The target is a DEAD/DEAH box helicase from Actinomycetes, possibly a single domain of it.

Target sequence: MVLAAADPANAYGAALPWPEPPEGAGHKPGRKAGSLVVLVDGDLTLYMERGGKTLLAWPTDPEDPSLRAAAEALANAARAGALGTVTVERTNGVSALTSPLGRALESAGFNATPRGLRLRA

Starting nanobody (VHH), numbered sequentially along the chain: EVQLVESGGGLVQPGGSLRLSCAASGSISRFLFIAWYRQAPGKGRELVAGISFYGGTYYADSVKGRFTISRDNAKNTLYLQMNSLRPEDTAVYYCAFQDLLPGGSESITYWGQGTLVTVSS

Co-folded model of the target and the binder:
Amino acid sequence: MVLAAADPANAYGAALPWPEPPEGAGHKPGRKAGSLVVLVDGDLTLYMERGGKTLLAWPTDPEDPSLRAAAEALANAARAGALGTVTVERTNGVSALTSPLGRALESAGFNATPRGLRLRA
Amino acid sequence: EVQLVESGGGLVQPGGSLRLSCAASGSISRFLFIAWYRQAPGKGRELVAGISFYGGTYYADSVKGRFTISRDNAKNTLYLQMNSLRPEDTAVYYCAFQDLLPGGSESITYWGQGTLVTVSS
Repeated sequence: MVLAAADPANAYGAALPWPEPPEGAGHKPGRKAGSLVVLVDGDLTLYMERGGKTLLAWPTDPEDPSLRAAAEALANAARAGALGTVTVERTNGVSALTSPLGRALESAGFNATPRGLRLRA
Repeated sequence: EVQLVESGGGLVQPGGSLRLSCAASGSISRFLFIAWYRQAPGKGRELVAGISFYGGTYYADSVKGRFTISRDNAKNTLYLQMNSLRPEDTAVYYCAFQDLLPGGSESITYWGQGTLVTVSS
């Protein structure tokens, strides 16, 4: 489920505290305009900064099925035109091209480019 | 640091085939993105095909179904099989390997010298 970070249906940063950011991420989640969250079974899985270039991903195991589910939800939202053209450049402070989320994004239909992982509507 | 040497270019008739090779001076499996670019006379350099860190392939729309990128990690070589060649495929073809700089936050691209492909009757 992809929601605006400030959406009332998102409890994180309101009724629930934000989980600690993954180590090395260099930014924190917040209920900011233009930011998104991806919830899998109610659990915060991804946080996307405005512009779609920089993400936080709490699952770190490349085999975690929640990464696949979150990546597919994000791809579906992008294809539906909800996000425009998305290029994911960084995940948890490192290049998306080598990240566990990056692998899941490629499987969900994002194309690898030298800048990052891109999906066009 | 890696050194890249392209080979396999030449003159071919429309509808013909060529196989380009890019020999690397070291291991190719660690790179974020390894790719073929081309530059036609008077035009900018464009991405033709690439392989991501996780092995996903990318193709420009203009070459889909005709070109196949592949690699041989044991031989440190990147290949481009070009079938059904057209006059508009005429260009200098470059291999390019994208690596992370120390610290993991920025990247650098290593380029080969290029190999000329001419498609003409």

All structures and binding effects here are computed rather than measured, and may be mistaken.

The first variant changes S to L at position 52, in CDR2, and Q to S at position 98, in CDR3. It is predicted to bind more weakly than the starting design. The binder's S52 hydrogen-bonds to target E106, and its Q98 to the backbone of target P114. Leucine cannot make the first bond and serine may be too short for the second, but the variant has no reliable pose, and the two effects cannot be separated.

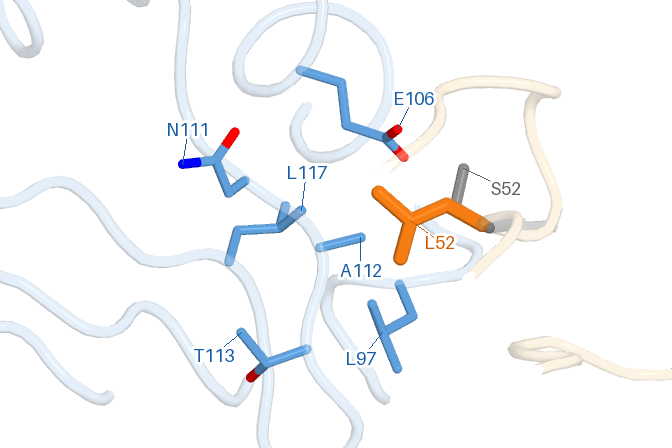
S to L at position 52, overlaid on the earlier pose near target E106 and A112, with the old side chain gray, the new one orange and target residues blue. These views use one predicted model apiece and draw its polar contacts as dashes; the text counts only contacts that most of the models share.

Changing F to I at position 33, in CDR1, gives weaker predicted binding. The phenylalanine lies against target A112, T113 and P114, whereas the isoleucine variant cannot be placed with confidence. Both residues are hydrophobic, so this patch probably needs the reach and flat face of a ring.

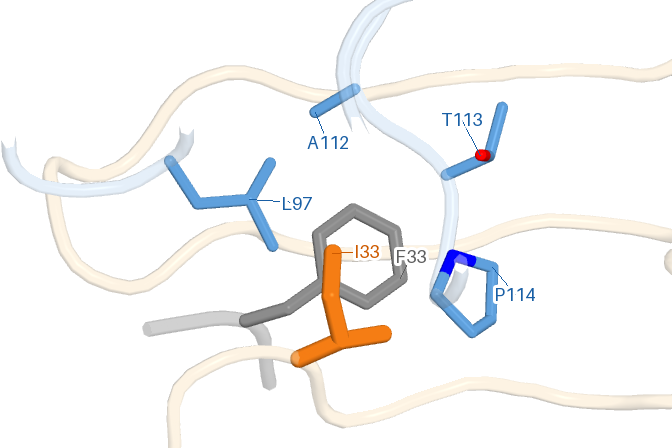
F to I at position 33, with target A112, T113 and P114.

The next variant pairs Y to D at position 54, in CDR2, with G to R at position 104, in CDR3. It is predicted to bind more weakly, and its pose is uncertain. The binder's Y54 packs against target T98, S99 and R103 and hydrogen-bonds to the backbone of the first two, while G104 only grazes target V94 and S95. Losing the ring is the likelier cause, though neither substitution is isolated here.

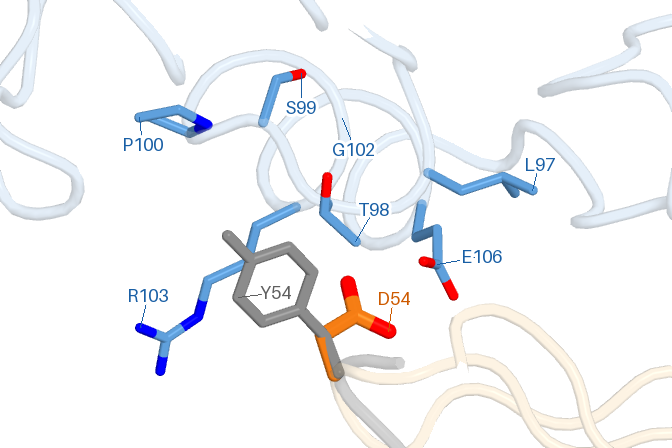
Y to D at position 54, overlaid on the earlier pose near target T98, S99 and R103.

With F to Y at position 33, the nanobody is predicted to bind more tightly. Tyrosine keeps the ring's contacts with target A112, T113 and P114, and its hydroxyl adds a hydrogen bond to the A112 backbone. That bond may help in this setting, since it comes at no cost in packing. The working design now carries Y33.

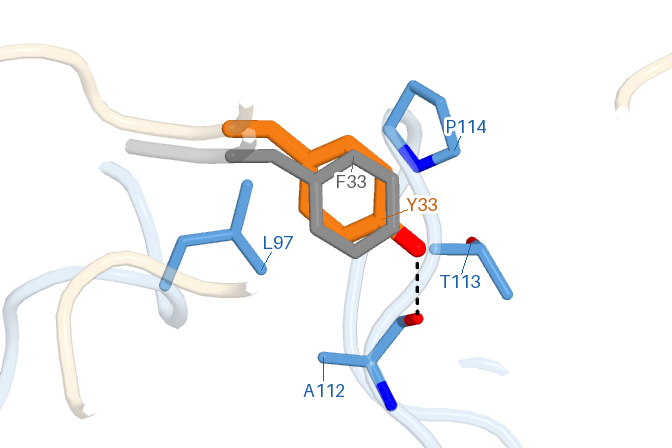
F to Y at position 33, with target A112, T113 and P114.

A variant with G to N at position 56, in CDR2, is predicted to bind much more weakly. The glycine makes only a glancing contact with target E106, and no dependable pose emerges with asparagine. So little contact does not explain the loss; the loop may need glycine's flexibility or lack room for a side chain.

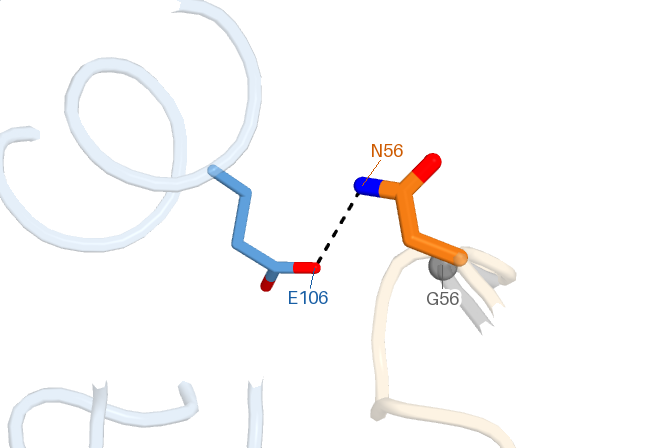
G to N at position 56, with target E106.

Predicted binding is also far weaker for S to T at position 52. Threonine retains the hydroxyl that serine offers to target E106, yet the complex is no longer modelled with confidence. Its extra methyl group may crowd the site or turn the hydroxyl away from the carboxylate.

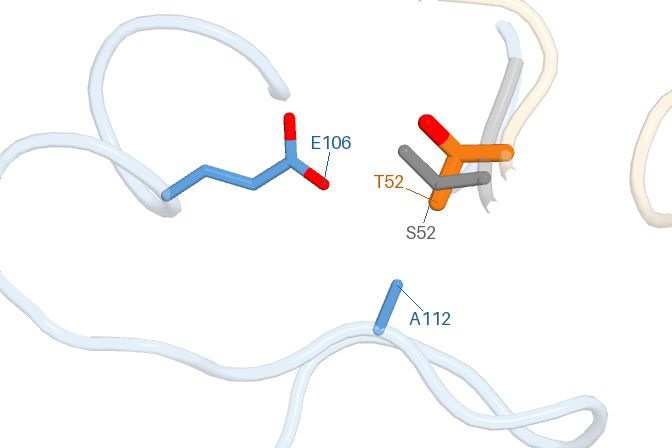
S to T at position 52, with target E106 and A112.

Substituting Y to L at position 58, in CDR2, gives a variant predicted to bind much more weakly. In the working design this tyrosine only brushes target N111, A112 and R118, and the leucine variant has no trustworthy pose. Those light contacts offer little explanation for so large a change.

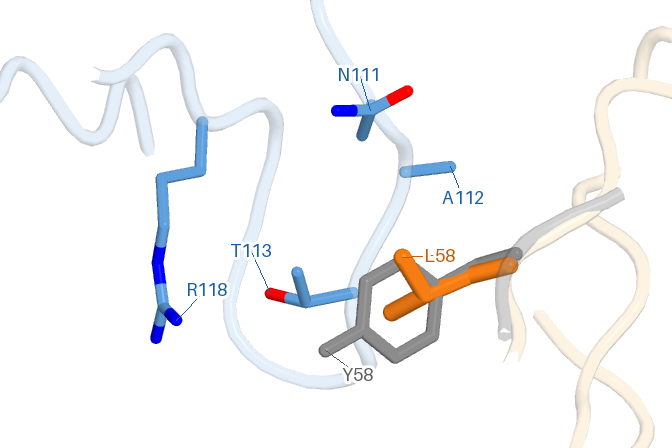
Y to L at position 58, with target N111, A112, T113 and R118.

Another variant combines Y to F at position 54 with Y to L at position 58, and is predicted to bind more tightly. The binder's F54 gives up the tyrosine's backbone hydrogen bonds and its contact with target S99, stays on T98 and R103, and gains G102 and E106 of the target helix. The binder's L58 now packs against target N111 and T113.

Since L58 fared badly alone, its effect evidently depends on position 54. Perhaps a ring without a hydroxyl settles differently against the helix and lets the leucine reach the strand. F54 is not tested alone, so the gain belongs to the pair, and both enter the working design.

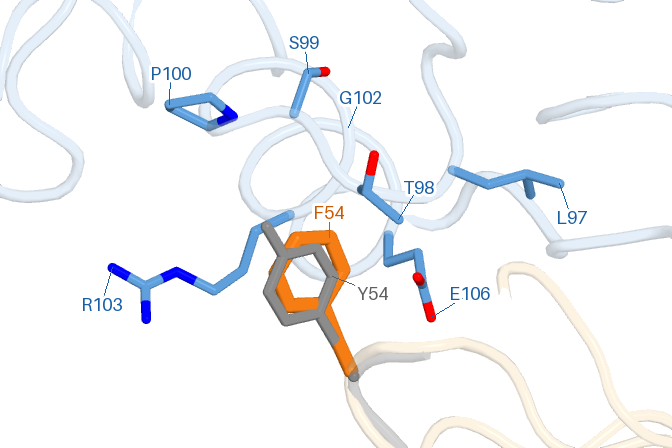
Y to F at position 54, with target T98, G102, R103 and E106.

On its own, G to R at position 104 leaves predicted binding about the same. The glycine is now just within reach of target R90, and the arginine finds no lasting partner on the target. This tolerance suggests that aspartate at binder position 54 caused the earlier paired loss, although the background has changed. The working design keeps G104.

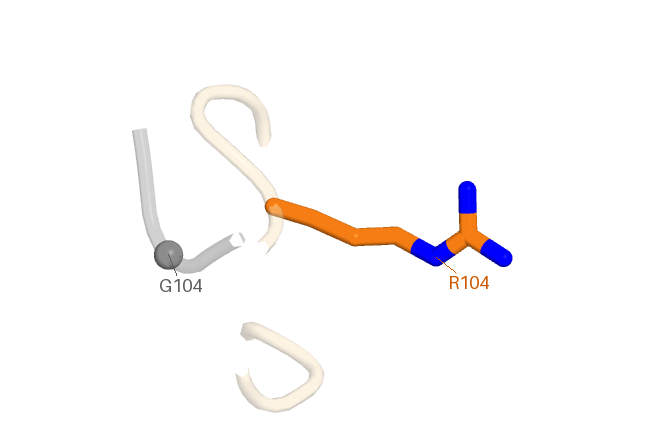
G to R at position 104, with no target residue close enough to be drawn.

The variant with L to F at position 32, in CDR1, is predicted to bind far more weakly. Leucine rests against target L97 and T98, while phenylalanine yields no convincing pose. A larger hydrophobic group might seem suited to L97, but the space is probably too tight for a rigid ring.

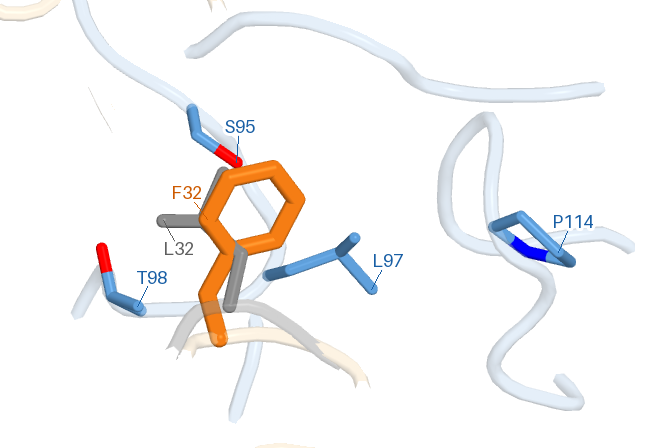
L to F at position 32, with target L97 and T98.

Much weaker binding is predicted for F to N at position 54. The phenylalanine spans target T98, G102, R103 and E106, and without it the binder's placement is uncertain. A small polar amide presumably cannot cover the surface exposed around G102 and along the nonpolar stems of the charged residues.

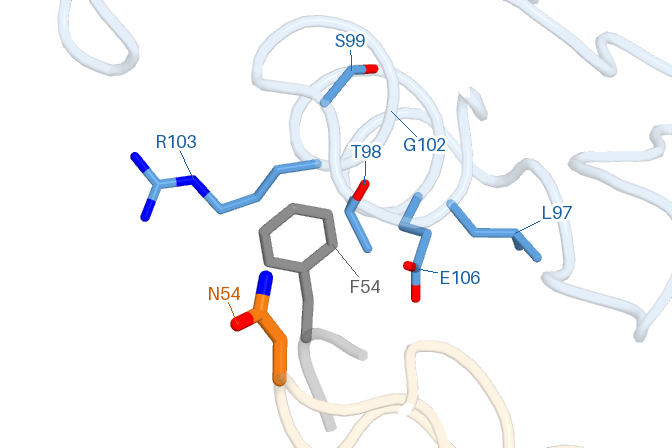
F to N at position 54, overlaid on the earlier pose near target T98, G102, R103 and E106.

With L to S at position 32, the variant is predicted to bind much more tightly. Serine still touches target L97 but no longer reaches T98, and the new contacts appear in CDR3. The binder's L100 packs against target S95 and T98, and its G104 forms a backbone-to-backbone hydrogen bond with S95. A smaller residue at position 32 seems to let CDR3 close onto the target loop, which also fits the result with phenylalanine. S32 joins the working design.

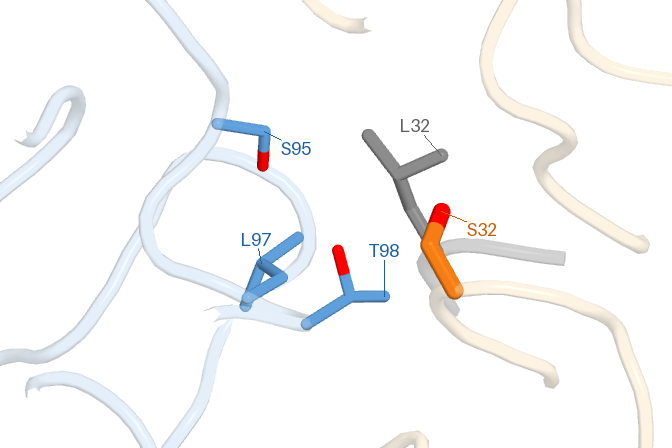
L to S at position 32, with target S95, L97 and T98.

Next come F to K at position 54 and E to L at position 106 of the binder's CDR3. Together they are predicted to bind far more weakly, with no reliable pose. The binder's E106 had only a marginal contact with target R90, whereas F54 covered the target helix. Lysine could in principle pair with the target's E106, but it removes the ring and brings positive charge near target R103. That is a plausible cause, though the leucine may contribute.

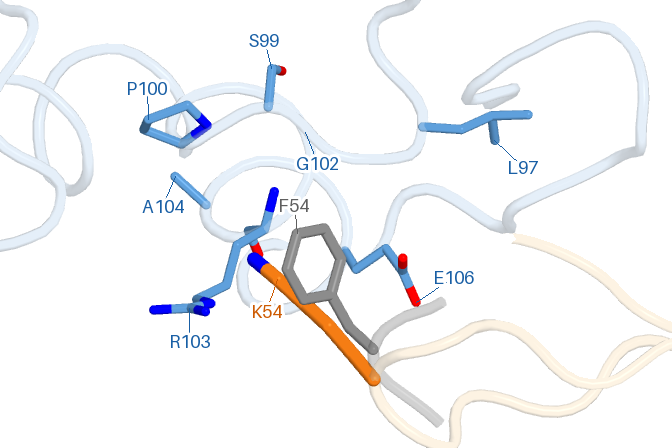
F to K at position 54, overlaid on the earlier pose near target G102, R103 and E106.

For S to N at position 105, in CDR3, predicted binding is essentially unchanged. The serine's backbone hydrogen-bonds to target R90, while the asparagine loses that bond and only skims target G93 and V94. The bond appears dispensable, but nothing is gained, so S105 stays.

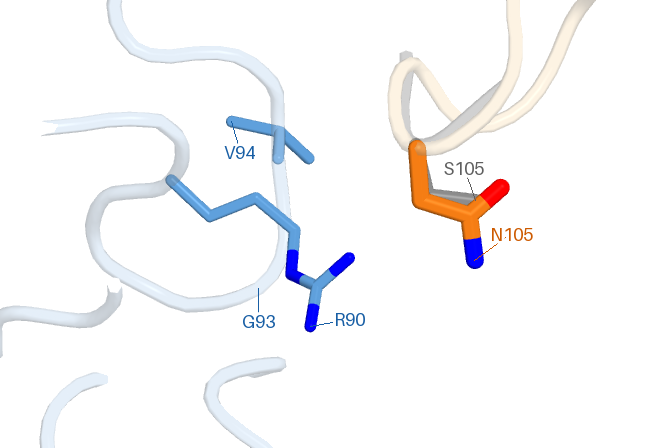
S to N at position 105, with target R90, G93 and V94.

Changing F to W at position 53, in CDR2, produces a variant predicted to bind much more weakly. Tryptophan touches target T98 just as phenylalanine does, but the neighboring binder residue F54 loses its contact with target E106. The larger ring may push the loop away from its best fit against the helix.

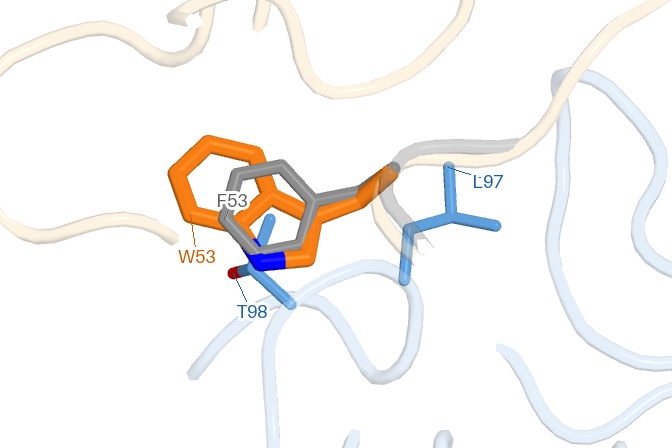
F to W at position 53, with target L97 and T98.

Reverting Y to F at position 33 is predicted to bind about as tightly as the working design. The hydrogen bond to the target's A112 backbone disappears, while packing on A112, T113 and P114 remains. The hydroxyl that helped earlier seems to matter little in this background, leaving the ring as the main requirement. Y33 is retained.

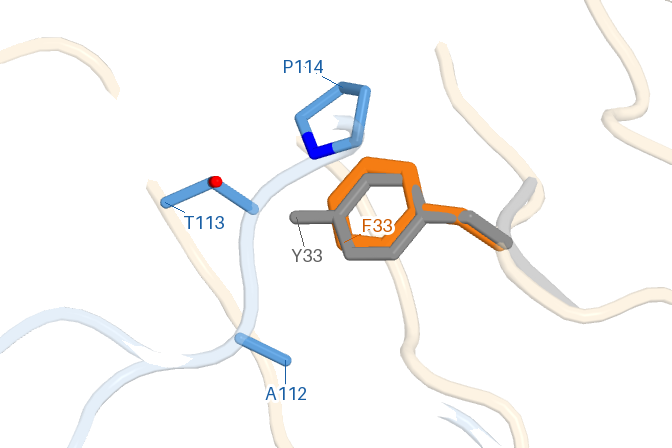
Y to F at position 33, with target A112, T113 and P114.

A variant with Y to D at position 33 and L to F at position 100, in CDR3, is predicted to bind far more weakly. It cannot be positioned confidently on the target. Aspartate replaces the ring on target A112, T113 and P114 with a short charged group, and phenylalanine adds bulk where the binder's L100 fits against target S95 and T98. Either could account for the loss.

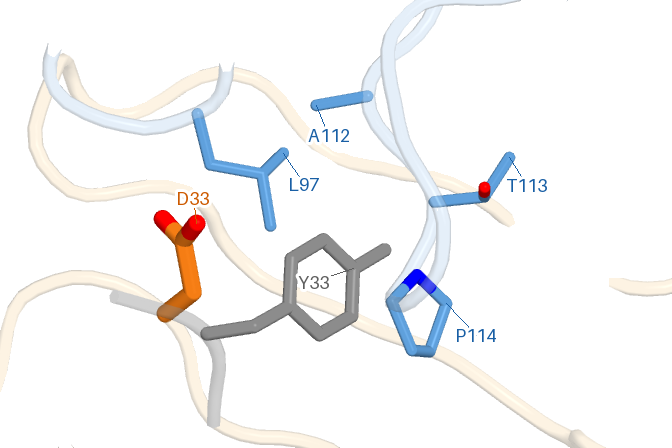
Y to D at position 33, overlaid on the earlier pose near target A112, T113 and P114.

The best design overall carries four substitutions: L to S at position 32, F to Y at position 33, Y to F at position 54 and Y to L at position 58. It is predicted to bind much more tightly than the starting nanobody, and its interface is modelled with confidence.

Final sequence: EVQLVESGGGLVQPGGSLRLSCAASGSISRFSYIAWYRQAPGKGRELVAGISFFGGTLYADSVKGRFTISRDNAKNTLYLQMNSLRPEDTAVYYCAFQDLLPGGSESITYWGQGTLVTVSS

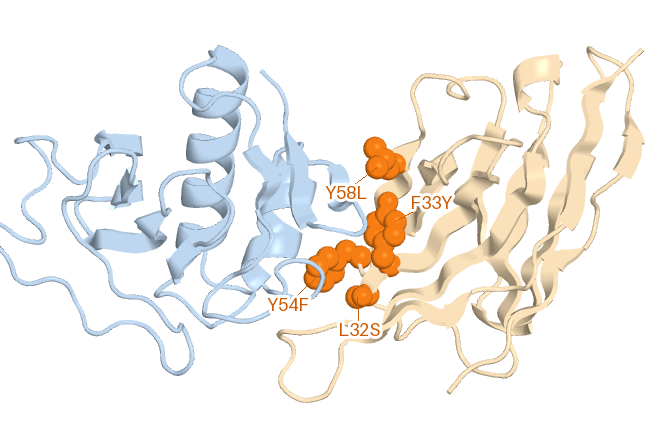
The whole final complex, with the target pale blue, the binder pale orange and the side chains that differ from the start as orange spheres.

The predictions for this target favor two aromatic anchors on the binder. Position 33 takes tyrosine or phenylalanine against target A112, T113 and P114. Position 54 takes phenylalanine against target T98, G102, R103 and E106, paired with leucine at binder position 58 on target N111 and T113. They also favor a small residue, serine, at position 32, which appears to let the binder's L100 and G104 meet the target loop around S95.

Around these, the predictions favor keeping the binder's S52 bonded to target E106, F53 on target T98, and glycine at position 56. The binder's Q98 and framework L47 both meet target P114, though neither is tested alone. Positions 104 and 105 each tolerate the one substitution tried alone there, without benefit.

The changes to avoid, by these predictions, are nonaromatic residues at binder positions 33 and 54, extra bulk at 32, 52, 53 and 56, and leucine at 58 while 54 is still tyrosine. At this site, well-fitted rings and room for the loops to approach seem to count for more than additional hydrogen bonds or charges.